# Side-chain replacements in a minibinder against a bacterial YheO domain protein

The target was a bacterial YheO domain protein, of which the sequence used may represent a single domain. Its site spanned a helical stretch, neighboring strands and the loops around them, with aromatic and charged side chains lying close together.

Target sequence: MKRLHPILKAFVPMVKALAETLGPDCEVVLHDVSDPERSVVAIENGHVTGRTVGSPLTDFGLYLLRSPRFKNVDYVANYMTRTNDGRKLRSTTVFIRNEAGEVIGFLCINYDTTKAFAVKEFVEQYLKFQNLEEIAGTKEERFVSKVEELLLEAMQEIKSLTGKPLRFASKEEKLAVIKKLDEKGFFLLKGAVEMLAKELGNSKFTVYAYLREARKKGDSIMI

Starting minibinder, 89 residues: GHPYVLRLNGFDADLLDEAFDAAEELADENGGFNVHVIAFVDADGNETADVFLETDDFTLDDFRDLVDDFLDDFGDDVEADVDEFPRAN

Here is the predicted structure of the unmutated complex.
Amino acid sequence: MKRLHPILKAFVPMVKALAETLGPDCEVVLHDVSDPERSVVAIENGHVTGRTVGSPLTDFGLYLLRSPRFKNVDYVANYMTRTNDGRKLRSTTVFIRNEAGEVIGFLCINYDTTKAFAVKEFVEQYLKFQNLEEIAGTKEERFVSKVEELLLEAMQEIKSLTGKPLRFASKEEKLAVIKKLDEKGFFLLKGAVEMLAKELGNSKFTVYAYLREARKKGDSIMI
Amino acid sequence: GHPYVLRLNGFDADLLDEAFDAAEELADENGGFNVHVIAFVDADGNETADVFLETDDFTLDDFRDLVDDFLDDFGDDVEADVDEFPRAN
């Protein structure tokens, strides 16, 4: 077994201390990057990511180590990580450097936010009060439902024809969808442009530009 | 999975939420995984963000197309670099 650098060794007791302070949903990991394939030298609450002592750096960890963009970065706090199983972690990475400024390790903190979001949603439901738009908004609800109906039909059609979600469709395919929606009166409906922009992954400005282009052409745009 | 990275230079902080939403949508709809959206100040002092993800079936060209559409919406001030992060085969 290789010996830990004295700077890294000083962080070892911090791993347990932070994990006990922050609770069981918070994984704390100390990495020694001298052996990327077995970098984890201390870990608490490893069930959050499924890691143990001797686990390797992830591909993201290698990116942090190798990218010159992080040369002067001492830490990044509370950035977003999403695991394979879809959980959202609030992540912090501390870059541990020797006196020459070289990264020799990472201290990582990964807080699983699943319970926090569930509690937030629960509280919001219990604090929900009536408002005038909800009481008066039956007409608005019908517009939203019709917009959603037409958009879902278009999304299913494109996925059937191209094998791709609408967001990844080509400009020509997006123009064809927009032309079909226009023929069905979609753009006369309140909220339609906003909802379509979201589904296309484009701004409202881009949607209006595509609509003008689709209306200008005399021919169908083939998919 | 193949790891890809989008590096944003000249990043407006208001775009971070949209970058995050787009990265999550890629994961949810297309099998992207191990997603990280990290904002920081780079070595030159610029506010920047990186989106890192892995995928089995999502091509670099698919990701570039999404990025190109995103950048067109917000003008010329945001520069982006989309790359495959090399790892040993």

All structures and binding effects described here were computed, not measured, and may be mistaken.

In the starting model, the binder's second strand formed backbone hydrogen bonds with target Met80 and Arg82. The binder's sheet covered target Phe60, Tyr63, Arg69 and Phe70, and its first helix lay against target Arg82 and Lys88. Each round was compared with the parent, the best design up to that point.

## Round 1: phenylalanine 33 to glycine

Changing phenylalanine 33 to glycine was computed to be roughly neutral, and the parent was kept. In this binder loop, the ring had rested on target Asn84, whereas the glycine hydrogen-bonded through its backbone to target Arg82 and Asn84. The binder shifted, gaining contact with target Asp59 and losing it with Arg167 and Phe168. The ring appeared dispensable, perhaps because backbone bonding compensated.

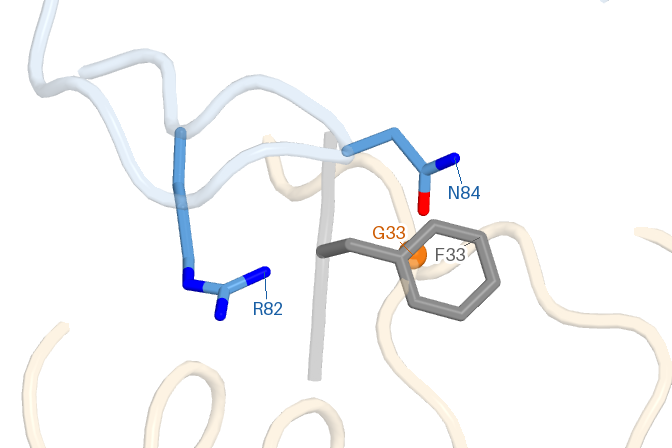
Phenylalanine 33 to glycine beside target Arg82 and Asn84, with the old side chain in gray, the new residue in orange and target residues in blue. Here and below, any dashes link polar atoms that lie close in one sampled model; the text follows the consensus of the predictions, so the two can differ.

## Round 2: phenylalanine 33 to alanine and histidine 36 to phenylalanine

Together, phenylalanine 33 to alanine and histidine 36 to phenylalanine were expected to hurt binding severely, and no reliable complex was modelled. Binder His36, on the second strand, had lain against target Phe60 and Thr81 and hydrogen-bonded to the latter, a bond that a phenyl ring cannot make. The tolerance of glycine at position 33 cast suspicion on the loss of histidine, but neither replacement was tested alone.

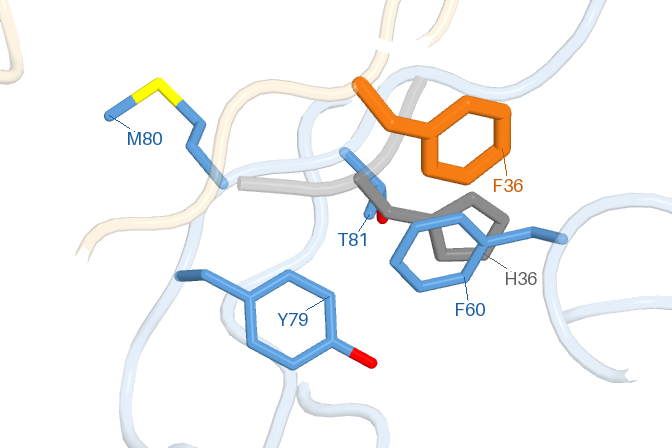
Histidine 36 to phenylalanine, with target Phe60, Tyr79, Met80 and Thr81.

## Round 3: alanine 49 to lysine

The variant carrying alanine 49 to lysine was expected to be a much weaker binder. Ala49, on the binder's third strand, had only grazed target Arg69, and the variant could not be placed with confidence. So slight a contact did not explain the result, although a long, charged side chain might have disturbed the binder's own fold.

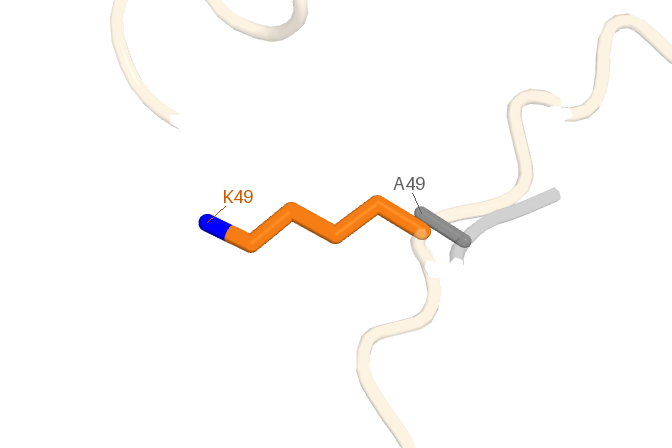
Alanine 49 to lysine, with no target residue near enough to be drawn.

## Round 4: aspartate 50 to phenylalanine

Aspartate 50 to phenylalanine was computed to be highly unfavorable and left the binding mode uncertain. From the third strand, binder Asp50 had packed against and hydrogen-bonded to target Tyr63 while forming a salt bridge with target Arg69. A bulky, uncharged ring could supply neither polar interaction, which probably accounted for the loss.

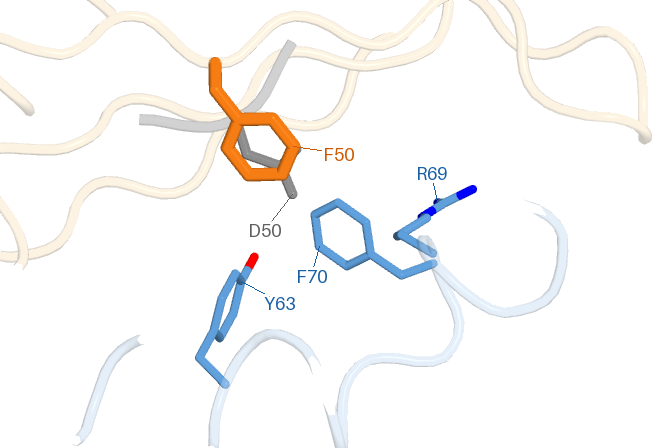
Aspartate 50 to phenylalanine, with target Tyr63, Arg69 and Phe70.

## Round 5: aspartate 42 to lysine

The change of aspartate 42 to lysine was far inferior by the score, with no dependable placement on the target. Binder Asp42, at the end of the second strand, had made only marginal contact with target Arg69. Because charges act at a distance, turning a negative group positive near that arginine may have introduced repulsion.

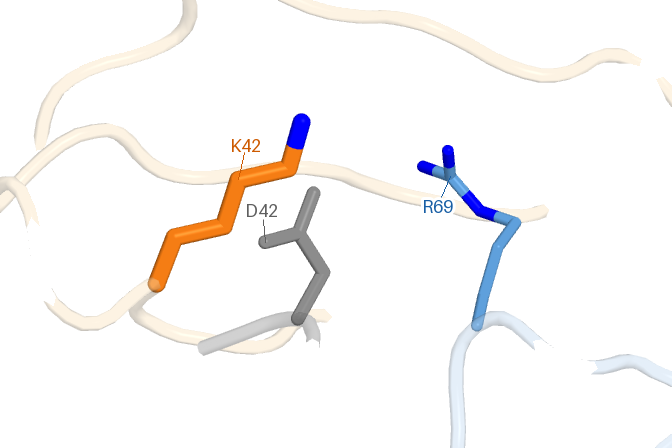
Aspartate 42 to lysine near target Arg69, with the variant laid onto the parent's pose.

## Round 6: phenylalanine 40 to glutamine

Replacing phenylalanine 40 with glutamine was expected to hurt binding. The ring, on the binder's second strand, had packed against target Arg69 and Phe70, and glutamine retained only the Phe70 contact. The binder also moved, exchanging several peripheral contacts. An aromatic face can pair with both a guanidinium group and another ring, and the smaller, polar amide was presumably a poor substitute.

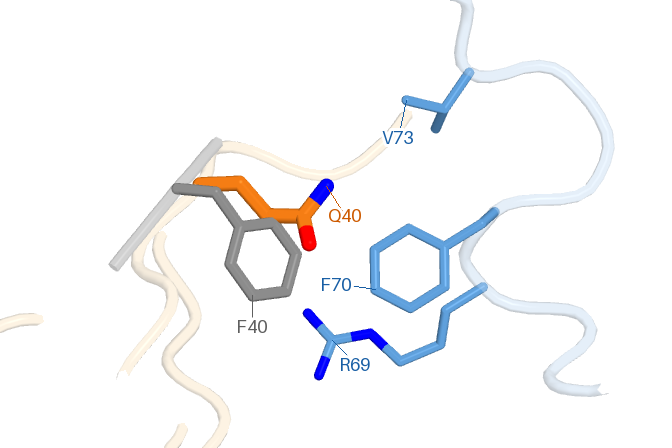
Phenylalanine 40 to glutamine, with target Arg69, Phe70 and Val73 and the parent laid onto the new pose.

## Round 7: phenylalanine 40 to arginine and leucine 66 to isoleucine

Combining phenylalanine 40 to arginine with leucine 66 to isoleucine was computed to be strongly unfavorable, and no convincing complex emerged. The first replacement removed the ring from target Arg69 and Phe70 and brought a like charge toward the arginine. The second put a beta-branched residue into the binder's second helix, where leucine had touched target Arg167 and Phe168. Either could have contributed.

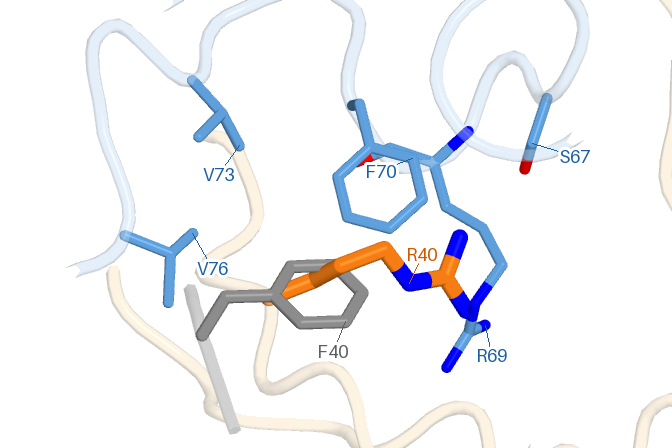
Phenylalanine 40 to arginine, laid onto the parent's pose, with target residues including Arg69, Phe70 and Val76.

## Round 8: threonine 48 to alanine

With threonine 48 changed to alanine, the design was expected to be a stronger binder, and it became the parent. Thr48, on the binder's third strand, had hydrogen-bonded to target Arg69, which alanine scarcely reached. The binder shifted, and its Asn30 and Leu66 left target Phe168, with Leu66 also leaving Arg167. These losses did not explain the gain, though a smaller side chain may have let the sheet settle more comfortably around the arginine.

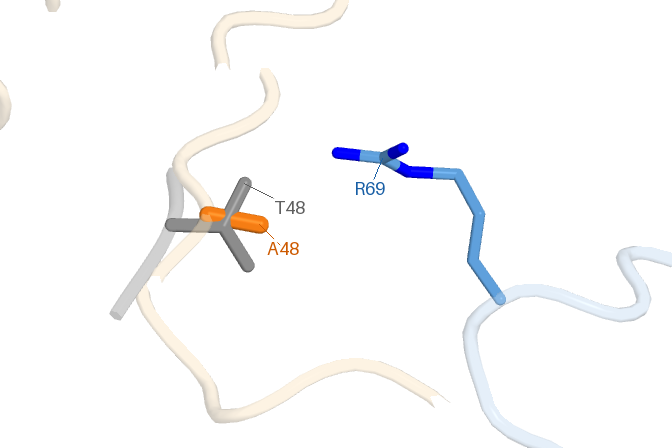
Threonine 48 to alanine beside target Arg69.

## Round 9: asparagine 34 to serine and phenylalanine 70 to tyrosine

The pairing of asparagine 34 to serine with phenylalanine 70 to tyrosine was much inferior by the score to the Ala48 parent. Asn34, at the start of the binder's second strand, had hydrogen-bonded to the backbone of target Asn84, whereas the shorter serine merely brushed target Arg82 and Asn84. In the binder's second helix, Phe70 had rested on target Phe205, but tyrosine found no stable partner. Binder Phe33 also lost target Asn84. The effects of the two replacements could not be separated.

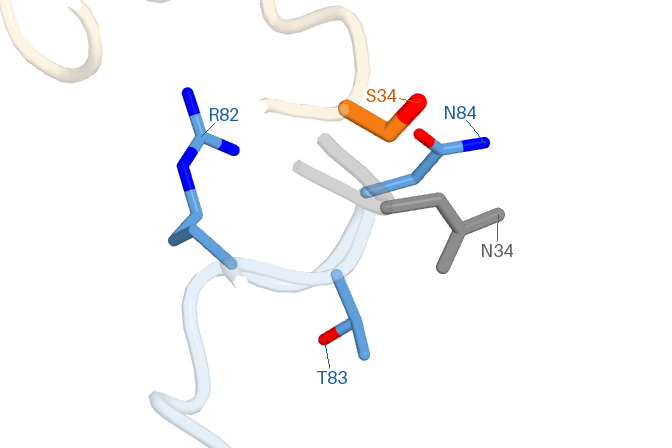
Asparagine 34 to serine, with target Arg82, Thr83 and Asn84.

## Round 10: glutamate 24 to methionine

Glutamate 24 to methionine was computed to be unfavorable. In the binder's first helix, the glutamate had formed a salt bridge with target Lys88. Methionine packed on target Met80 instead, while binder Ala27 lost contact with target Arg82 and binder Asp50 gained packing on target Arg69. The new nonpolar contact apparently did not make up for the charge pair.

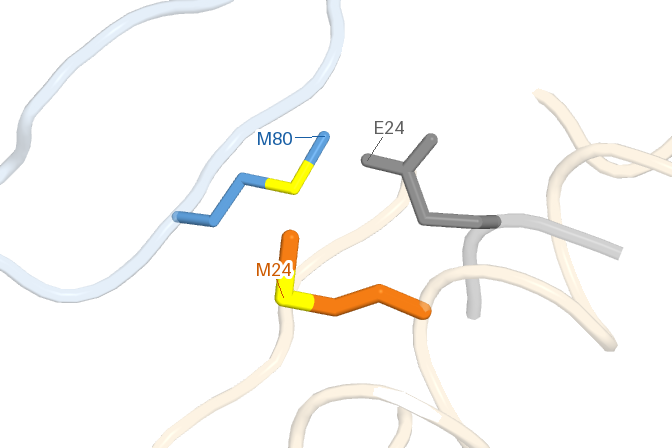
Glutamate 24 to methionine beside target Met80, with the parent laid onto the new pose.

## Round 11: phenylalanine 40 to methionine

A much weaker binder was expected from phenylalanine 40 to methionine. Like the ring, methionine packed against target Arg69 and Phe70. The binder shifted, picking up contacts with target Lys88 and Arg82 while its Phe33 left target Asn84. Since the same partners were touched at position 40, the result suggested that a flat, rigid ring mattered more than hydrophobicity alone.

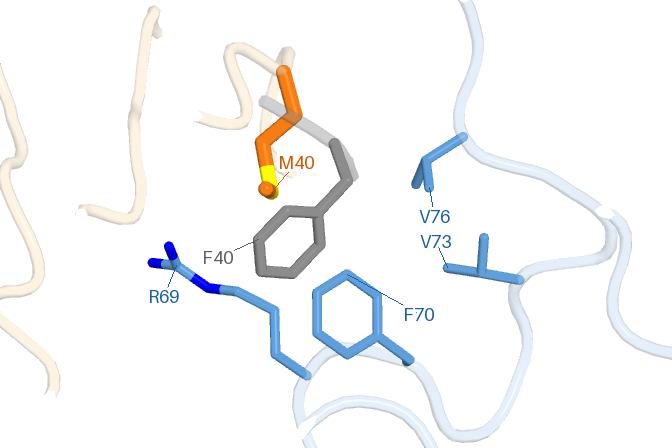
Phenylalanine 40 to methionine, with target Arg69, Phe70, Val73 and Val76.

## Round 12: proline 3 to serine and asparagine 34 to arginine

Proline 3 to serine and asparagine 34 to arginine were jointly expected to help, and both were carried forward with Ala48. On the binder's first strand, serine kept the proline's packing on target Asp59 and added a hydrogen bond, as suits a hydroxyl facing a carboxylate. Binder Arg34 bonded to target Asn84 through its own backbone, where asparagine had bonded to the target's backbone.

As the complex rearranged, binder Phe85 reached target Asp59, and binder Arg87 gained a salt bridge with target Glu37 and a hydrogen bond to the backbone of target Leu57. Binder Phe33 lost its packing on target Asn84. The benefit may have come partly from this repositioning and could not be assigned to either replacement.

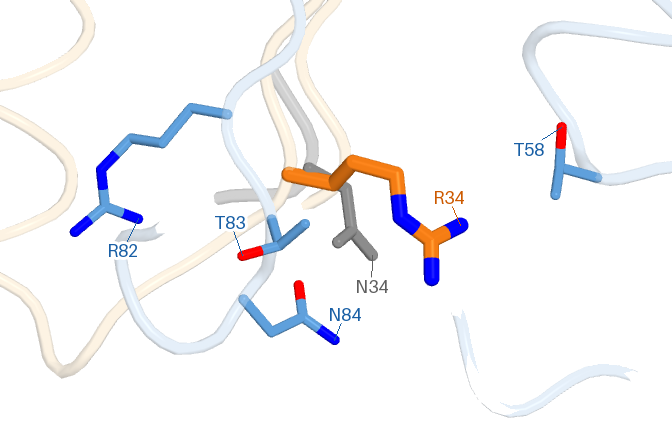
Asparagine 34 to arginine, with target Thr58, Arg82, Thr83 and Asn84.

## Round 13: phenylalanine 40 to glutamine

In the new parent, phenylalanine 40 to glutamine was computed to be very unfavorable. Glutamine still touched target Phe70 but traded packing on target Arg69 for a hydrogen bond to its backbone. Binder Ile38 gained contact with target Phe70, while binder Ala43 lost its bond to target Asn72 and binder Asp50 its packing on target Tyr63. The added hydrogen bond seemed unable to stand in for the ring.

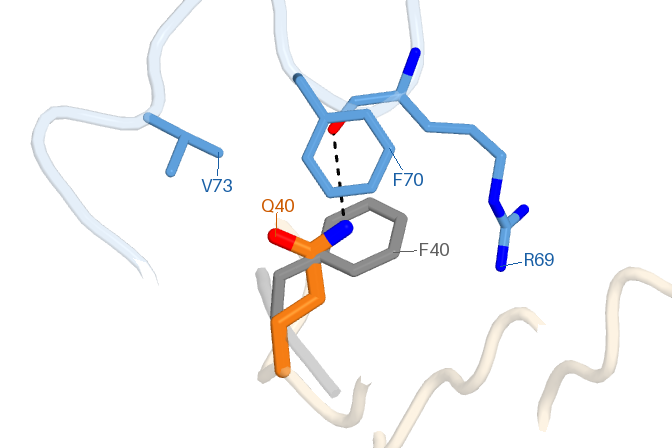
Phenylalanine 40 to glutamine, with target Arg69, Phe70 and Val73 and the parent laid onto the new pose.

## Round 14: arginine 7 to glutamate and glycine 32 to isoleucine

Arginine 7 to glutamate, made with glycine 32 to isoleucine, was inferior by the score. On the binder's first strand, glutamate removed a like-charge pairing with target Arg69, still packed against it and hydrogen-bonded to target Tyr63. In the binder loop, glycine had skimmed target Arg82 and Asn84, whereas isoleucine held no consistent contact. Binder Phe33 gained a backbone bond to target Asn84, but links from binder Ala43, Phe85 and Arg87 to target Asn72, Arg66 and Glu37, respectively, disappeared. The loop may have needed glycine's flexibility, although neither replacement was isolated.

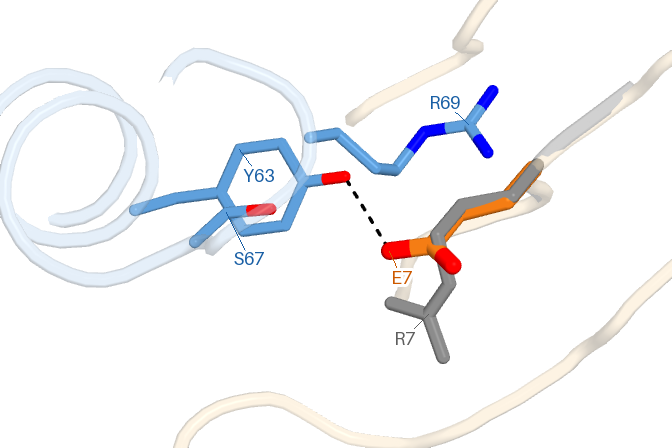
Arginine 7 to glutamate, with target Tyr63, Ser67 and Arg69 and the parent laid onto the new pose.

## Round 15: valine 37 to isoleucine

Valine 37 to isoleucine was expected to give a weaker binder. This second-strand residue kept its backbone hydrogen bond to target Met80 and added side-chain packing against it, and the binder moved. The contacts offered no clear cause, but the extra bulk may have strained the strand pairing.

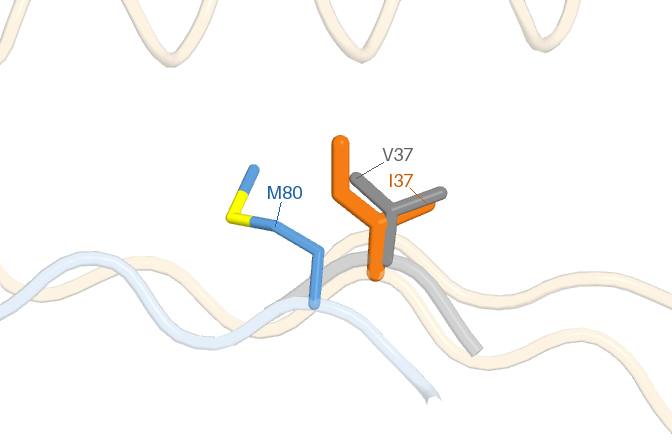
Valine 37 to isoleucine beside target Met80, with the parent laid onto the new pose.

## The final design

The best design came from round 12 and carried proline 3 to serine, asparagine 34 to arginine and threonine 48 to alanine. It was expected to be a far stronger binder than the starting design, and its interface was modelled with confidence.

Final sequence: GHSYVLRLNGFDADLLDEAFDAAEELADENGGFRVHVIAFVDADGNEAADVFLETDDFTLDDFRDLVDDFLDDFGDDVEADVDEFPRAN

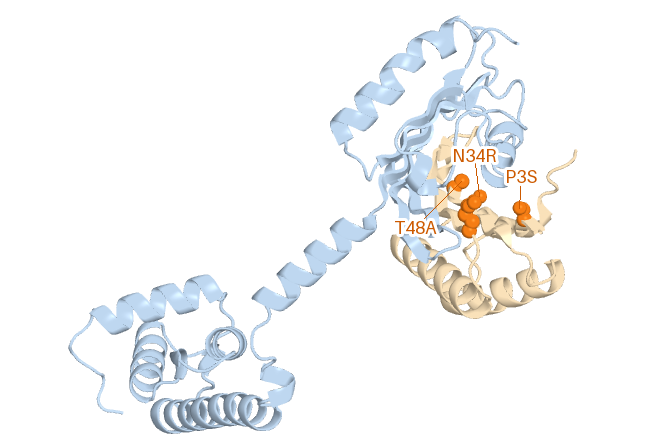
The final complex, with the target in pale blue, the binder in pale orange and side chains that differ from the start as orange spheres.

## What the predictions favored against this target

The predictions favored a binder strand paired with the backbone of target Met80 and Arg82, with valine preferred to isoleucine at binder position 37. Binder His36, Ile38, Phe52 and Phe85 covered the surface around target Phe60 and Tyr63, although none was tested alone. The clearest preference was for phenylalanine at binder position 40, against target Arg69 and Phe70, where neither glutamine nor methionine sufficed.

Acidic side chains were favored at binder position 50, facing target Tyr63 and Arg69, and at position 24, facing target Lys88. Alanine was preferred to threonine at binder position 48. Binder Ser3 and Arg34 were favored as a pair, in an arrangement that set binder Arg87 against target Glu37 and Asp59.

The predictions argued against lysine at binder positions 42 and 49 and against trading the tested salt bridges for nonpolar side chains. An extra contact was no guarantee of improvement, while the ring of binder Phe33 and packing on target Arg167 and Phe168 appeared expendable.